# Refining a helical minibinder against a zinc-ribbon protein

The target was a zinc-ribbon domain-containing protein from Lachnospiraceae, and the sequence used may represent just one of its domains.

Target sequence: MSLIKCPECGNEISDKAAACPRCGCPINNPSDDQEKIIMSGLCNRVKNAFFVQNGSALLTNKRFIYMKHSLPKTFVLGAFVNLTKGDFEFDIPISQILSIEDGKQGISKTIMINTVDGLKYNFYFTKREEWKIAFGNLLKK

The starting binder was a 69-residue design with two helices.

Starting sequence: QSIKKILKKILFILFNYAFIYFIQKLEELQEEYEKNPSEEIEKKMEELVERFEEMQKAFRQIYKIIESL

Backbone model:
Amino acid sequence: MSLIKCPECGNEISDKAAACPRCGCPINNPSDDQEKIIMSGLCNRVKNAFFVQNGSALLTNKRFIYMKHSLPKTFVLGAFVNLTKGDFEFDIPISQILSIEDGKQGISKTIMINTVDGLKYNFYFTKREEWKIAFGNLLKK
Amino acid sequence: QSIKKILKKILFILFNYAFIYFIQKLEELQEEYEKNPSEEIEKKMEELVERFEEMQKAFRQIYKIIESL
């Protein structure tokens, strides 16, 4: 916990304040940093030729999140998930995604996610083309 | 050793047809759930996933048997 000076008026304020009480300058604006869900759906992770992990995925403005099917209550799409605690199998920050490539599992077409540190993930999505477009929009920058 | 290779190919083909069948059935249940959410449909989806996971274990066991030939 510390005190900082407002960059607009110089008033001392908490570094946790949402806005300066003197001049109204925004200091912390959680809505600007809020993680927002862009897409969700069934997603199967192909781990090897005879090992397909069943699950769901979320794509947010910050990361791709993979979850195993173990939660039938919120089985799927658009549900609120506690994204601040790891109640998911793993995530991949958008900044860590190097590229998206076409992949396969037998005759089924998949999406390969390649990370900047050299990892590769193979995912089957029912709505494969929609997921490719969503990834493309996020990776444009 | 050509028999091992043929058996592995057959096993992989069978596995991928089973995967396609499983995905198709899961998608049908998901669509039904989205229209009419119910505990019954959730249970059917869970049972389907459990059956597919058990089947995958069986395929991996068969693969081990083929390797040991």
């Amino acid at each position: 916990m510390s005190l900082i000076k407002c960059p607009e008026c110089g008033n001392e304020i908490s570094d946790k304040a949402a806005a300066c009480p003197r001049c109204g300058c925004p200091i912390n604006n959680p809505s600007d940093d809020q993680e927002k869900i862009i897409m969700s759906g069934l997603c199967n992770r192909v781990k090897n030729a005879f090992f397909v992990q069943n699950g769901s995925a979320l794509l947010t403005n910050k990361r791709f999140i993979y979850m195993k099917h173990s939660l039938p209550k919120t089985f799927v799409l658009g549900a609120f998930v506690n994204l601040t605690k790891g109640d998911f199998e793993f995530d991949i920050p958008i900044s860590q995604i190097l590229s998206i490539e076409d992949g396969k599992q037998g005759i089924s077409k998949t999406i390969m996610i390649n990370t900047v540190d050299g990892l590769k993930y193979n995912f089957y999505f029912t709505k494969r083309e929609e997921w490719k477009i969503a990834f493309g929009n996020l990776l444009k920058k | 050793q050509s028999i091992k290779k043929i058996l592995k190919k057959i096993l992989f083909i069978l596995f991928n047809y089973a995967f396609i069948y499983f995905i198709q059935k899961l998608e049908e249940l998901q669509e039904e759930y989205e229209k009419n959410p119910s505990e019954e449909i959730e249970k059917k989806m869970e049972e389907l996933v459990e059956r597919f996971e058990e089947m995958q274990k069986a395929f991996r066991q068969i693969y081990k048997i083929i390797e040991s030939l």

The target site spanned strand residues, including L42, N44, V52, N54, Q105 and Y124, and loop residues such as F50, I107 and T126. All structures and outcomes here were computed, and none was measured experimentally. Each variant was built on, and compared with, the best design so far, called the incumbent.

## 1. F52H

In the binder's second helix, F52 only grazed target V52 and N54. Replacing it with histidine was predicted to be beneficial, and this variant became the incumbent. H52 hydrogen-bonded to target N54, suggesting that a polar ring suited the neighbouring amide better than a phenyl group did.

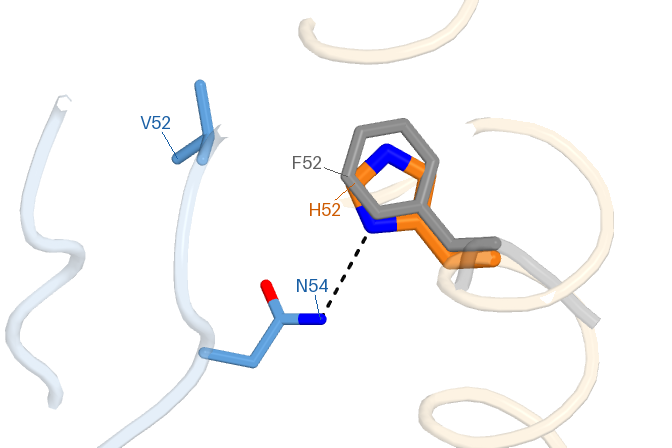
F52H beside target V52 and N54, with the old side chain gray, the new one orange and target residues blue. In every panel, a dashed line is a polar contact in that particular model; the discussion ignores those that don't recur across predictions.

## 2. V49T/R60L

Also in helix 2, V49 rested against target N54, while R60 contacted target F50 and F51 and hydrogen-bonded to the F50 backbone. The double mutant was far inferior by the score and was discarded. T49 added a hydrogen bond to target H69, but L60 made no lasting contact, and binder Q56 lost its packing against target V52. Loosening this region was a plausible cause, although neither mutation was tested alone.

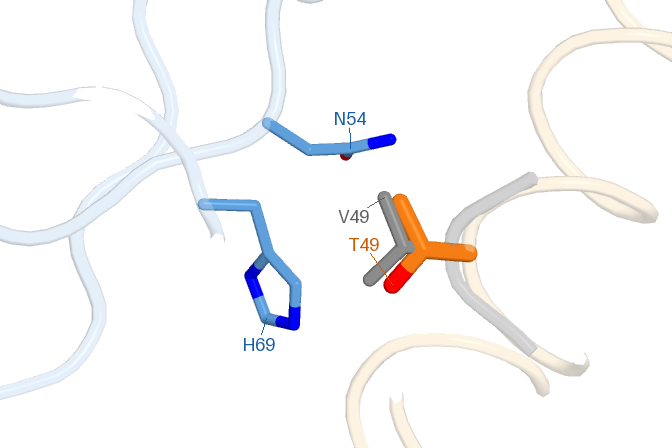
V49T with target N54 and H69.

## 3. E53Q

Binder E53, in helix 2, touched and hydrogen-bonded to target H69. Removing its charge was predicted to be deleterious, so glutamate stayed. Q53 bonded instead to target N54 and the V52 backbone, while binder H52 lost its own bond to N54. The new amide may have competed with the histidine, trading away a useful interaction.

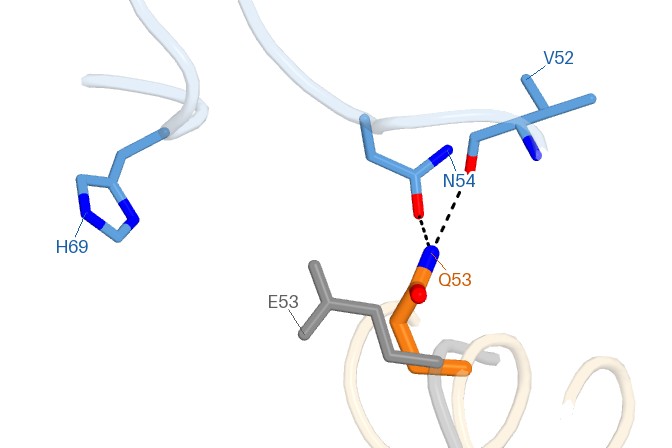
E53Q with target V52, N54 and H69.

## 4. Q30H/V49T

Q30 in helix 1 lay against target L42, and V49 in helix 2 against target N54. Together, the mutations proved superior by the score, and both entered the incumbent. H30 contacted target L42 and P72, T49 stayed on N54, and binder I23 reached target N44, though a few other contacts disappeared. The ring may have offered more packing surface and the hydroxyl a more polar neighbour for N54, but their contributions could not be separated. This result made R60L the likelier culprit in variant 2.

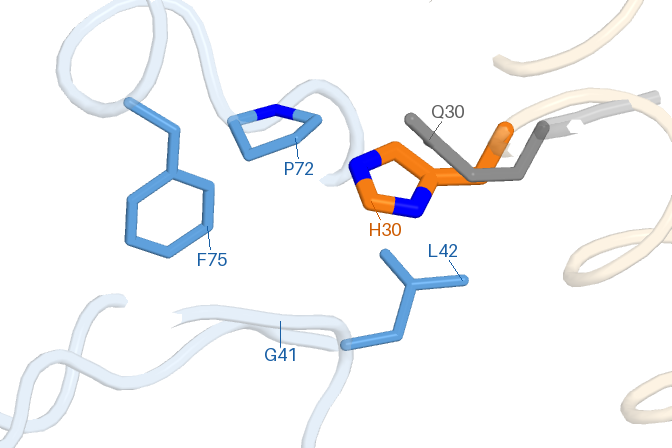
Q30H with target G41, L42, P72 and F75.

## 5. Q24N

Q24, in helix 1, had no persistent contact with the target. Shortening it to asparagine was predicted to be neutral, and the incumbent stood. N24 was equally detached, so the interface presumably had little to gain or lose.

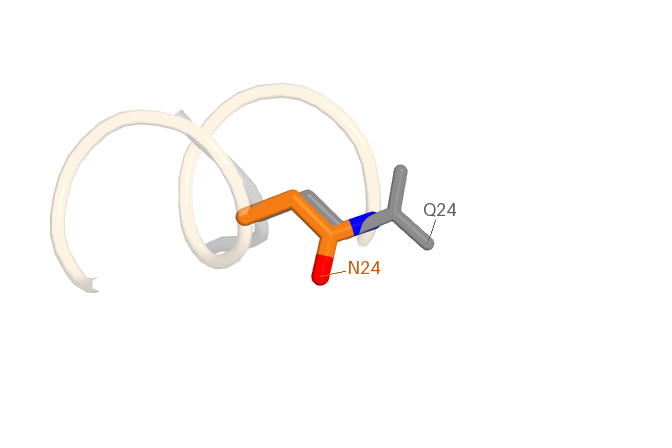
Q24N, with no target residue near enough to show.

## 6. F12Y

F12 in helix 1 nestled against target A49, F50, Q105 and G106. Tyrosine left the score essentially unchanged and was not adopted. It kept all four partners and added hydrogen bonds to target Q105 and the G106 backbone. Such bonds may merely repay the cost of stripping water from a hydroxyl.

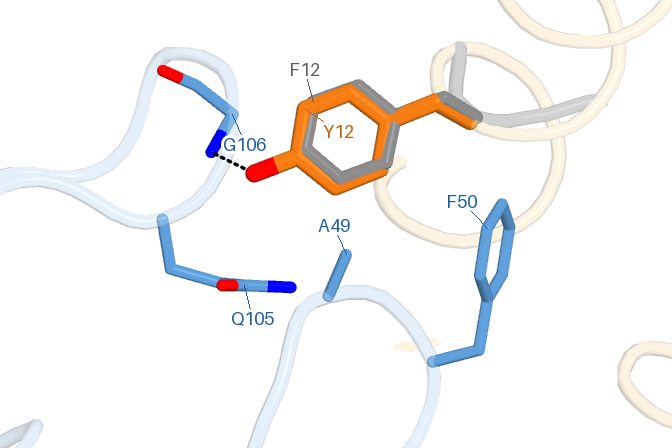
F12Y with target A49, F50, Q105 and G106.

## 7. F19Y/I23A

One turn apart in helix 1, F19 contacted target N44, V52 and Y124, and I23 contacted N44 and Y124. The pair of mutations was predicted to be neutral and was set aside. Y19 hydrogen-bonded to target S108 and touched V52, Q105 and Y124, while A23 retained only Y124. New contacts from binder I20 and E27 may have helped offset the loss of N44.

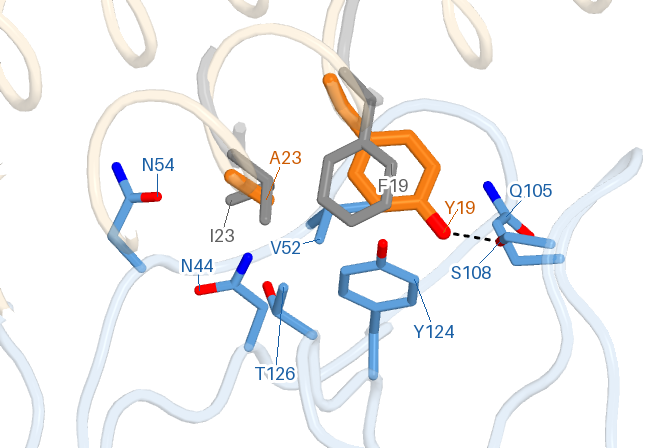
F19Y/I23A with target N44, V52, N54, Q105, S108, Y124 and T126.

## 8. Q56Y

Q56 in helix 2 lay against target V52 and hydrogen-bonded to its backbone. Tyrosine here was predicted to be strongly deleterious, leaving the incumbent in place. The variant could not be positioned reliably, so its contacts were unknown. A rigid ring probably could not fit where the slender amide had met the strand.

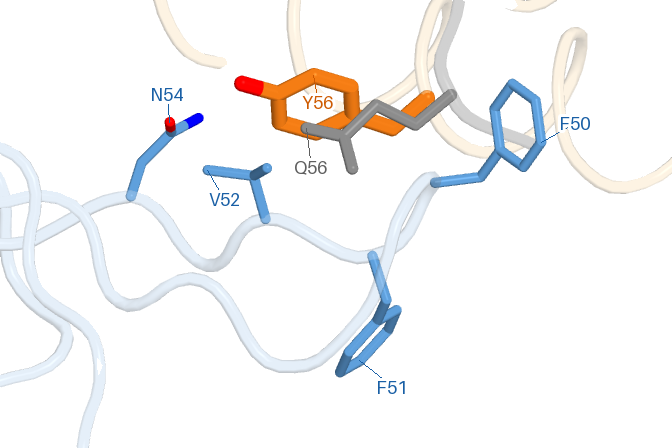
Q56Y with target F50, F51, V52 and N54.

## 9. I23Y/E53H

I23 in helix 1 touched target N44 and Y124, whereas E53 in helix 2 by now only brushed target N54. By the score, this variant fell far below the incumbent and was dropped. Y23 contacted target L42, N44, Y124 and T126 and hydrogen-bonded to the L42 backbone, while H53 held no stable contact. Crowding at binder position 23 or loss of the charge at 53 might have been responsible, but the contacts did not settle the question.

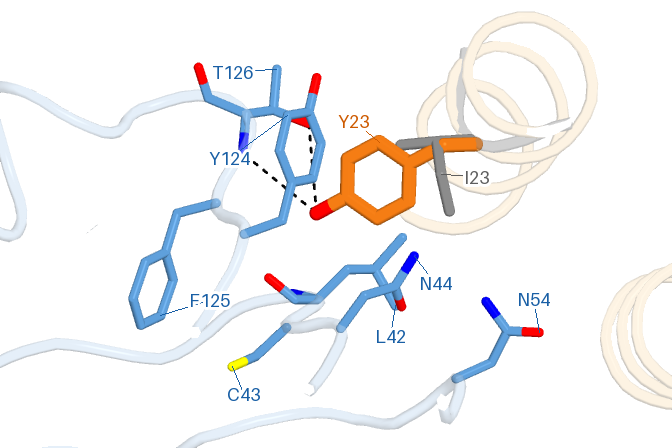
I23Y with target L42, C43, N44, N54, Y124, F125 and T126.

## 10. E34L

E34, near the end of helix 1, made no sustained contact with the target. Leucine was predicted to be beneficial and joined the incumbent. L34 also stayed clear of the target, so contacts did not explain the gain. An indirect effect on helix stability or charge was possible.

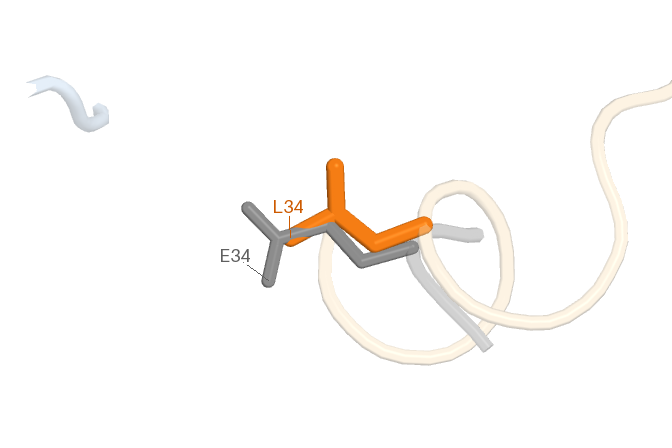
E34L, with no target residue within drawing range.

## 11. T49R/R60P

In helix 2, T49 touched target N54, and R60 packed against target F50 while bonding to its backbone. The combination roughly tied with the incumbent and was not kept. R49 hydrogen-bonded to target S70 and the N54 backbone. P60 lost the hydrogen bond but, unlike the earlier leucine, still touched F50. Binder N16 also lost its bond to target Q105. Gains and losses may have cancelled, so proline, which usually disrupts helices, was not shown to be harmless alone.

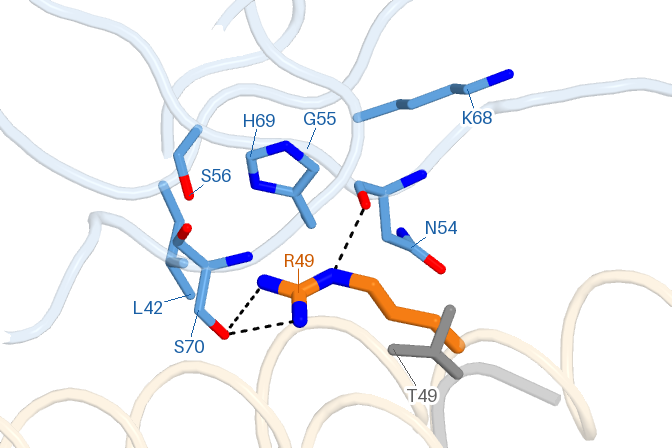
T49R with target L42, N54, G55, S56, K68, H69 and S70.

## 12. Q56E

This mutation put a charge on Q56, the helix 2 residue bonded to the backbone of target V52. The variant was markedly inferior by the score, and glutamine remained. E56 still touched V52 and bonded to its backbone, but binder H52 lost its bond to target N54, which binder E53 now engaged. Partly burying a carboxylate was probably costly. Together with Q56Y, this suggested a need for a slim, uncharged side chain.

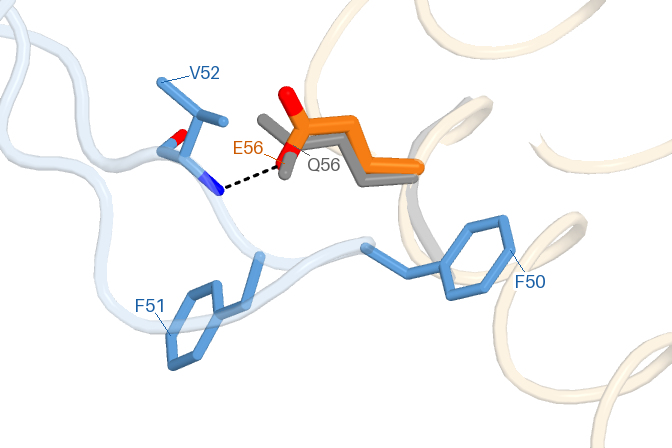
Q56E with target F50, F51 and V52.

## 13. F19Y

Here F19, which sat against target N44, V52 and Y124, was mutated while binder I23 was left intact. The change was predicted to be deleterious and was not retained. Y19 touched only target V52 and Q105, without the S108 bond seen in variant 7. The smaller A23 in that variant may have given tyrosine room to settle, although the two backgrounds also differed by E34L.

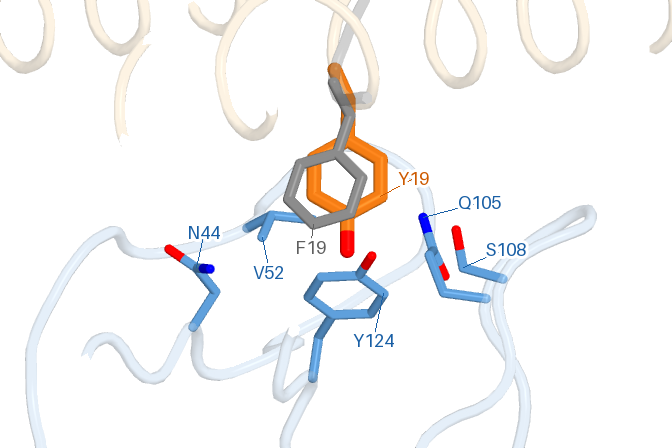
F19Y with target N44, V52, Q105, S108 and Y124.

## 14. Y63Q

Y63, late in helix 2, leaned on target F50. Glutamine made no appreciable difference to the score, so the incumbent was unchanged. Q63 still touched F50, implying that this contact did not require an aromatic ring.

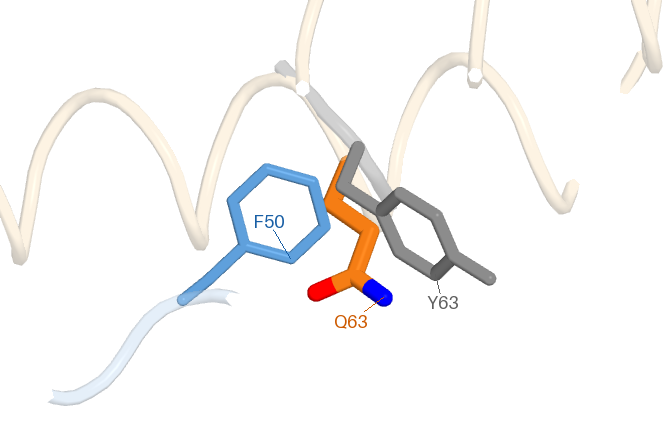
Y63Q with target F50.

## 15. E42G

Binder E42, early in helix 2, had touched target P72 in the starting design but no longer held any contact. Glycine was predicted to be neutral and was not taken forward. G42 made no contact either, consistent with a position outside the interface.

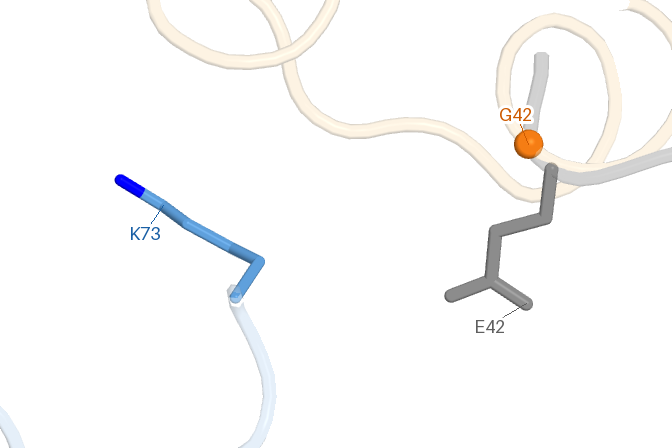
E42G with target K73.

## 16. Y33W

Y33, toward the end of helix 1, had no regular partner on the target. The tryptophan variant scored about level with the incumbent and did not replace it. W33 reached target K73, but this peripheral contact apparently added little.

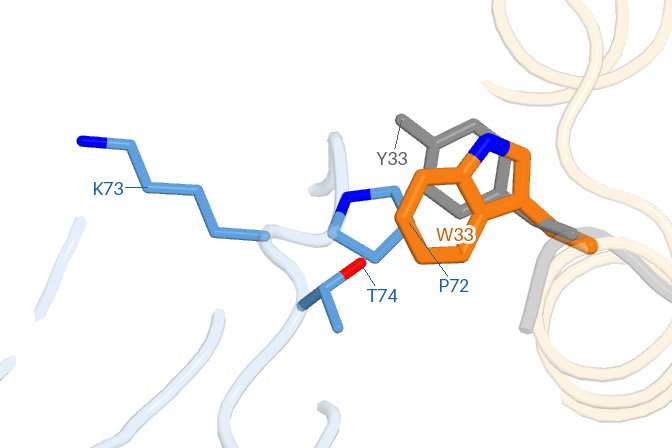
Y33W with target P72, K73 and T74.

## 17. H52F

Binder H52 touched and hydrogen-bonded to target N54, and this mutation restored the original phenylalanine. The reversion was inferior by the score, so histidine stayed. F52 again only skimmed target V52 and N54. Seeing the same preference in two backgrounds strengthened the inference that the hydrogen bond mattered.

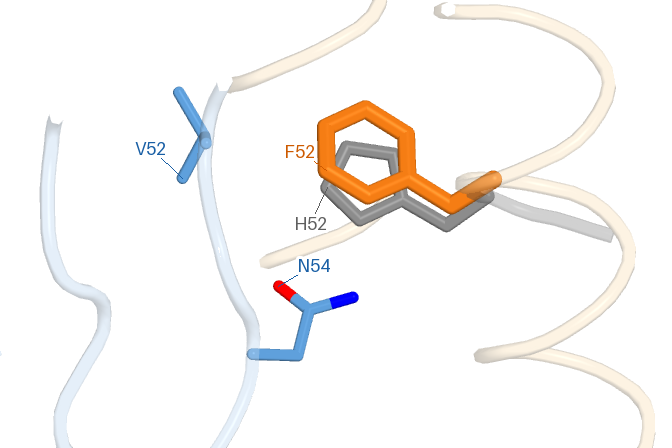
H52F with target V52 and N54.

## What the predictions favored

The best design was variant 10, which carried Q30H/E34L/V49T/F52H. It was far superior to the starting design by the score, and its interface was predicted with confidence.

Final sequence: QSIKKILKKILFILFNYAFIYFIQKLEELHEEYLKNPSEEIEKKMEELTERHEEMQKAFRQIYKIIESL

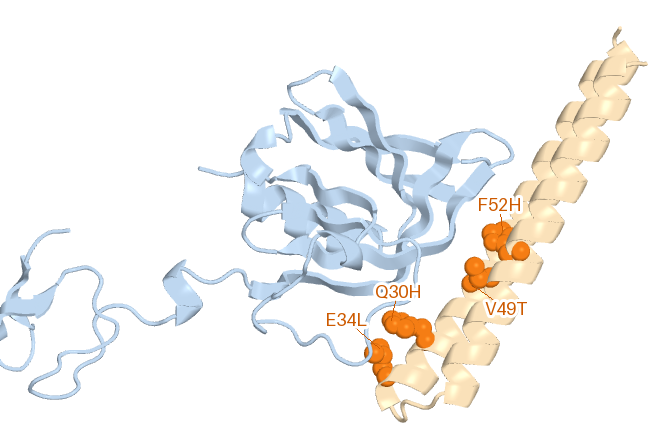
The final complex, with the target pale blue, the binder pale orange and side chains that differ from the start as orange spheres.

In the models, helix 1 supplied most of the nonpolar packing. Binder L11, F12 and F15 gathered around target F50, F19 covered target N44, V52 and Y124, and L26 and H30 met target L42. Binder N16 and E27 added hydrogen bonds to target Q105 and T126. Several of these positions were never mutated, so their importance was inferred from contacts alone.

On helix 2, the predictions favored precise polar pairing: histidine at 52 for target N54, and uncharged glutamine at 56 for the target V52 backbone. They also supported keeping glutamate at 53 and, less firmly, a residue at 60 that stayed against target F50. H30 and T49 were favored as a pair, and L34 for reasons the contacts did not reveal.

The predictions argued against tyrosine or glutamate at binder position 56, tyrosine at 19 beside I23, and the combinations I23Y/E53H and V49T/R60L. The changes tried at 12, 24, 33, 42 and 63 mattered little. Extra contacts alone did not improve predicted binding, and preserving the polar pairings along the target's V52 to N54 stretch appeared to count for more.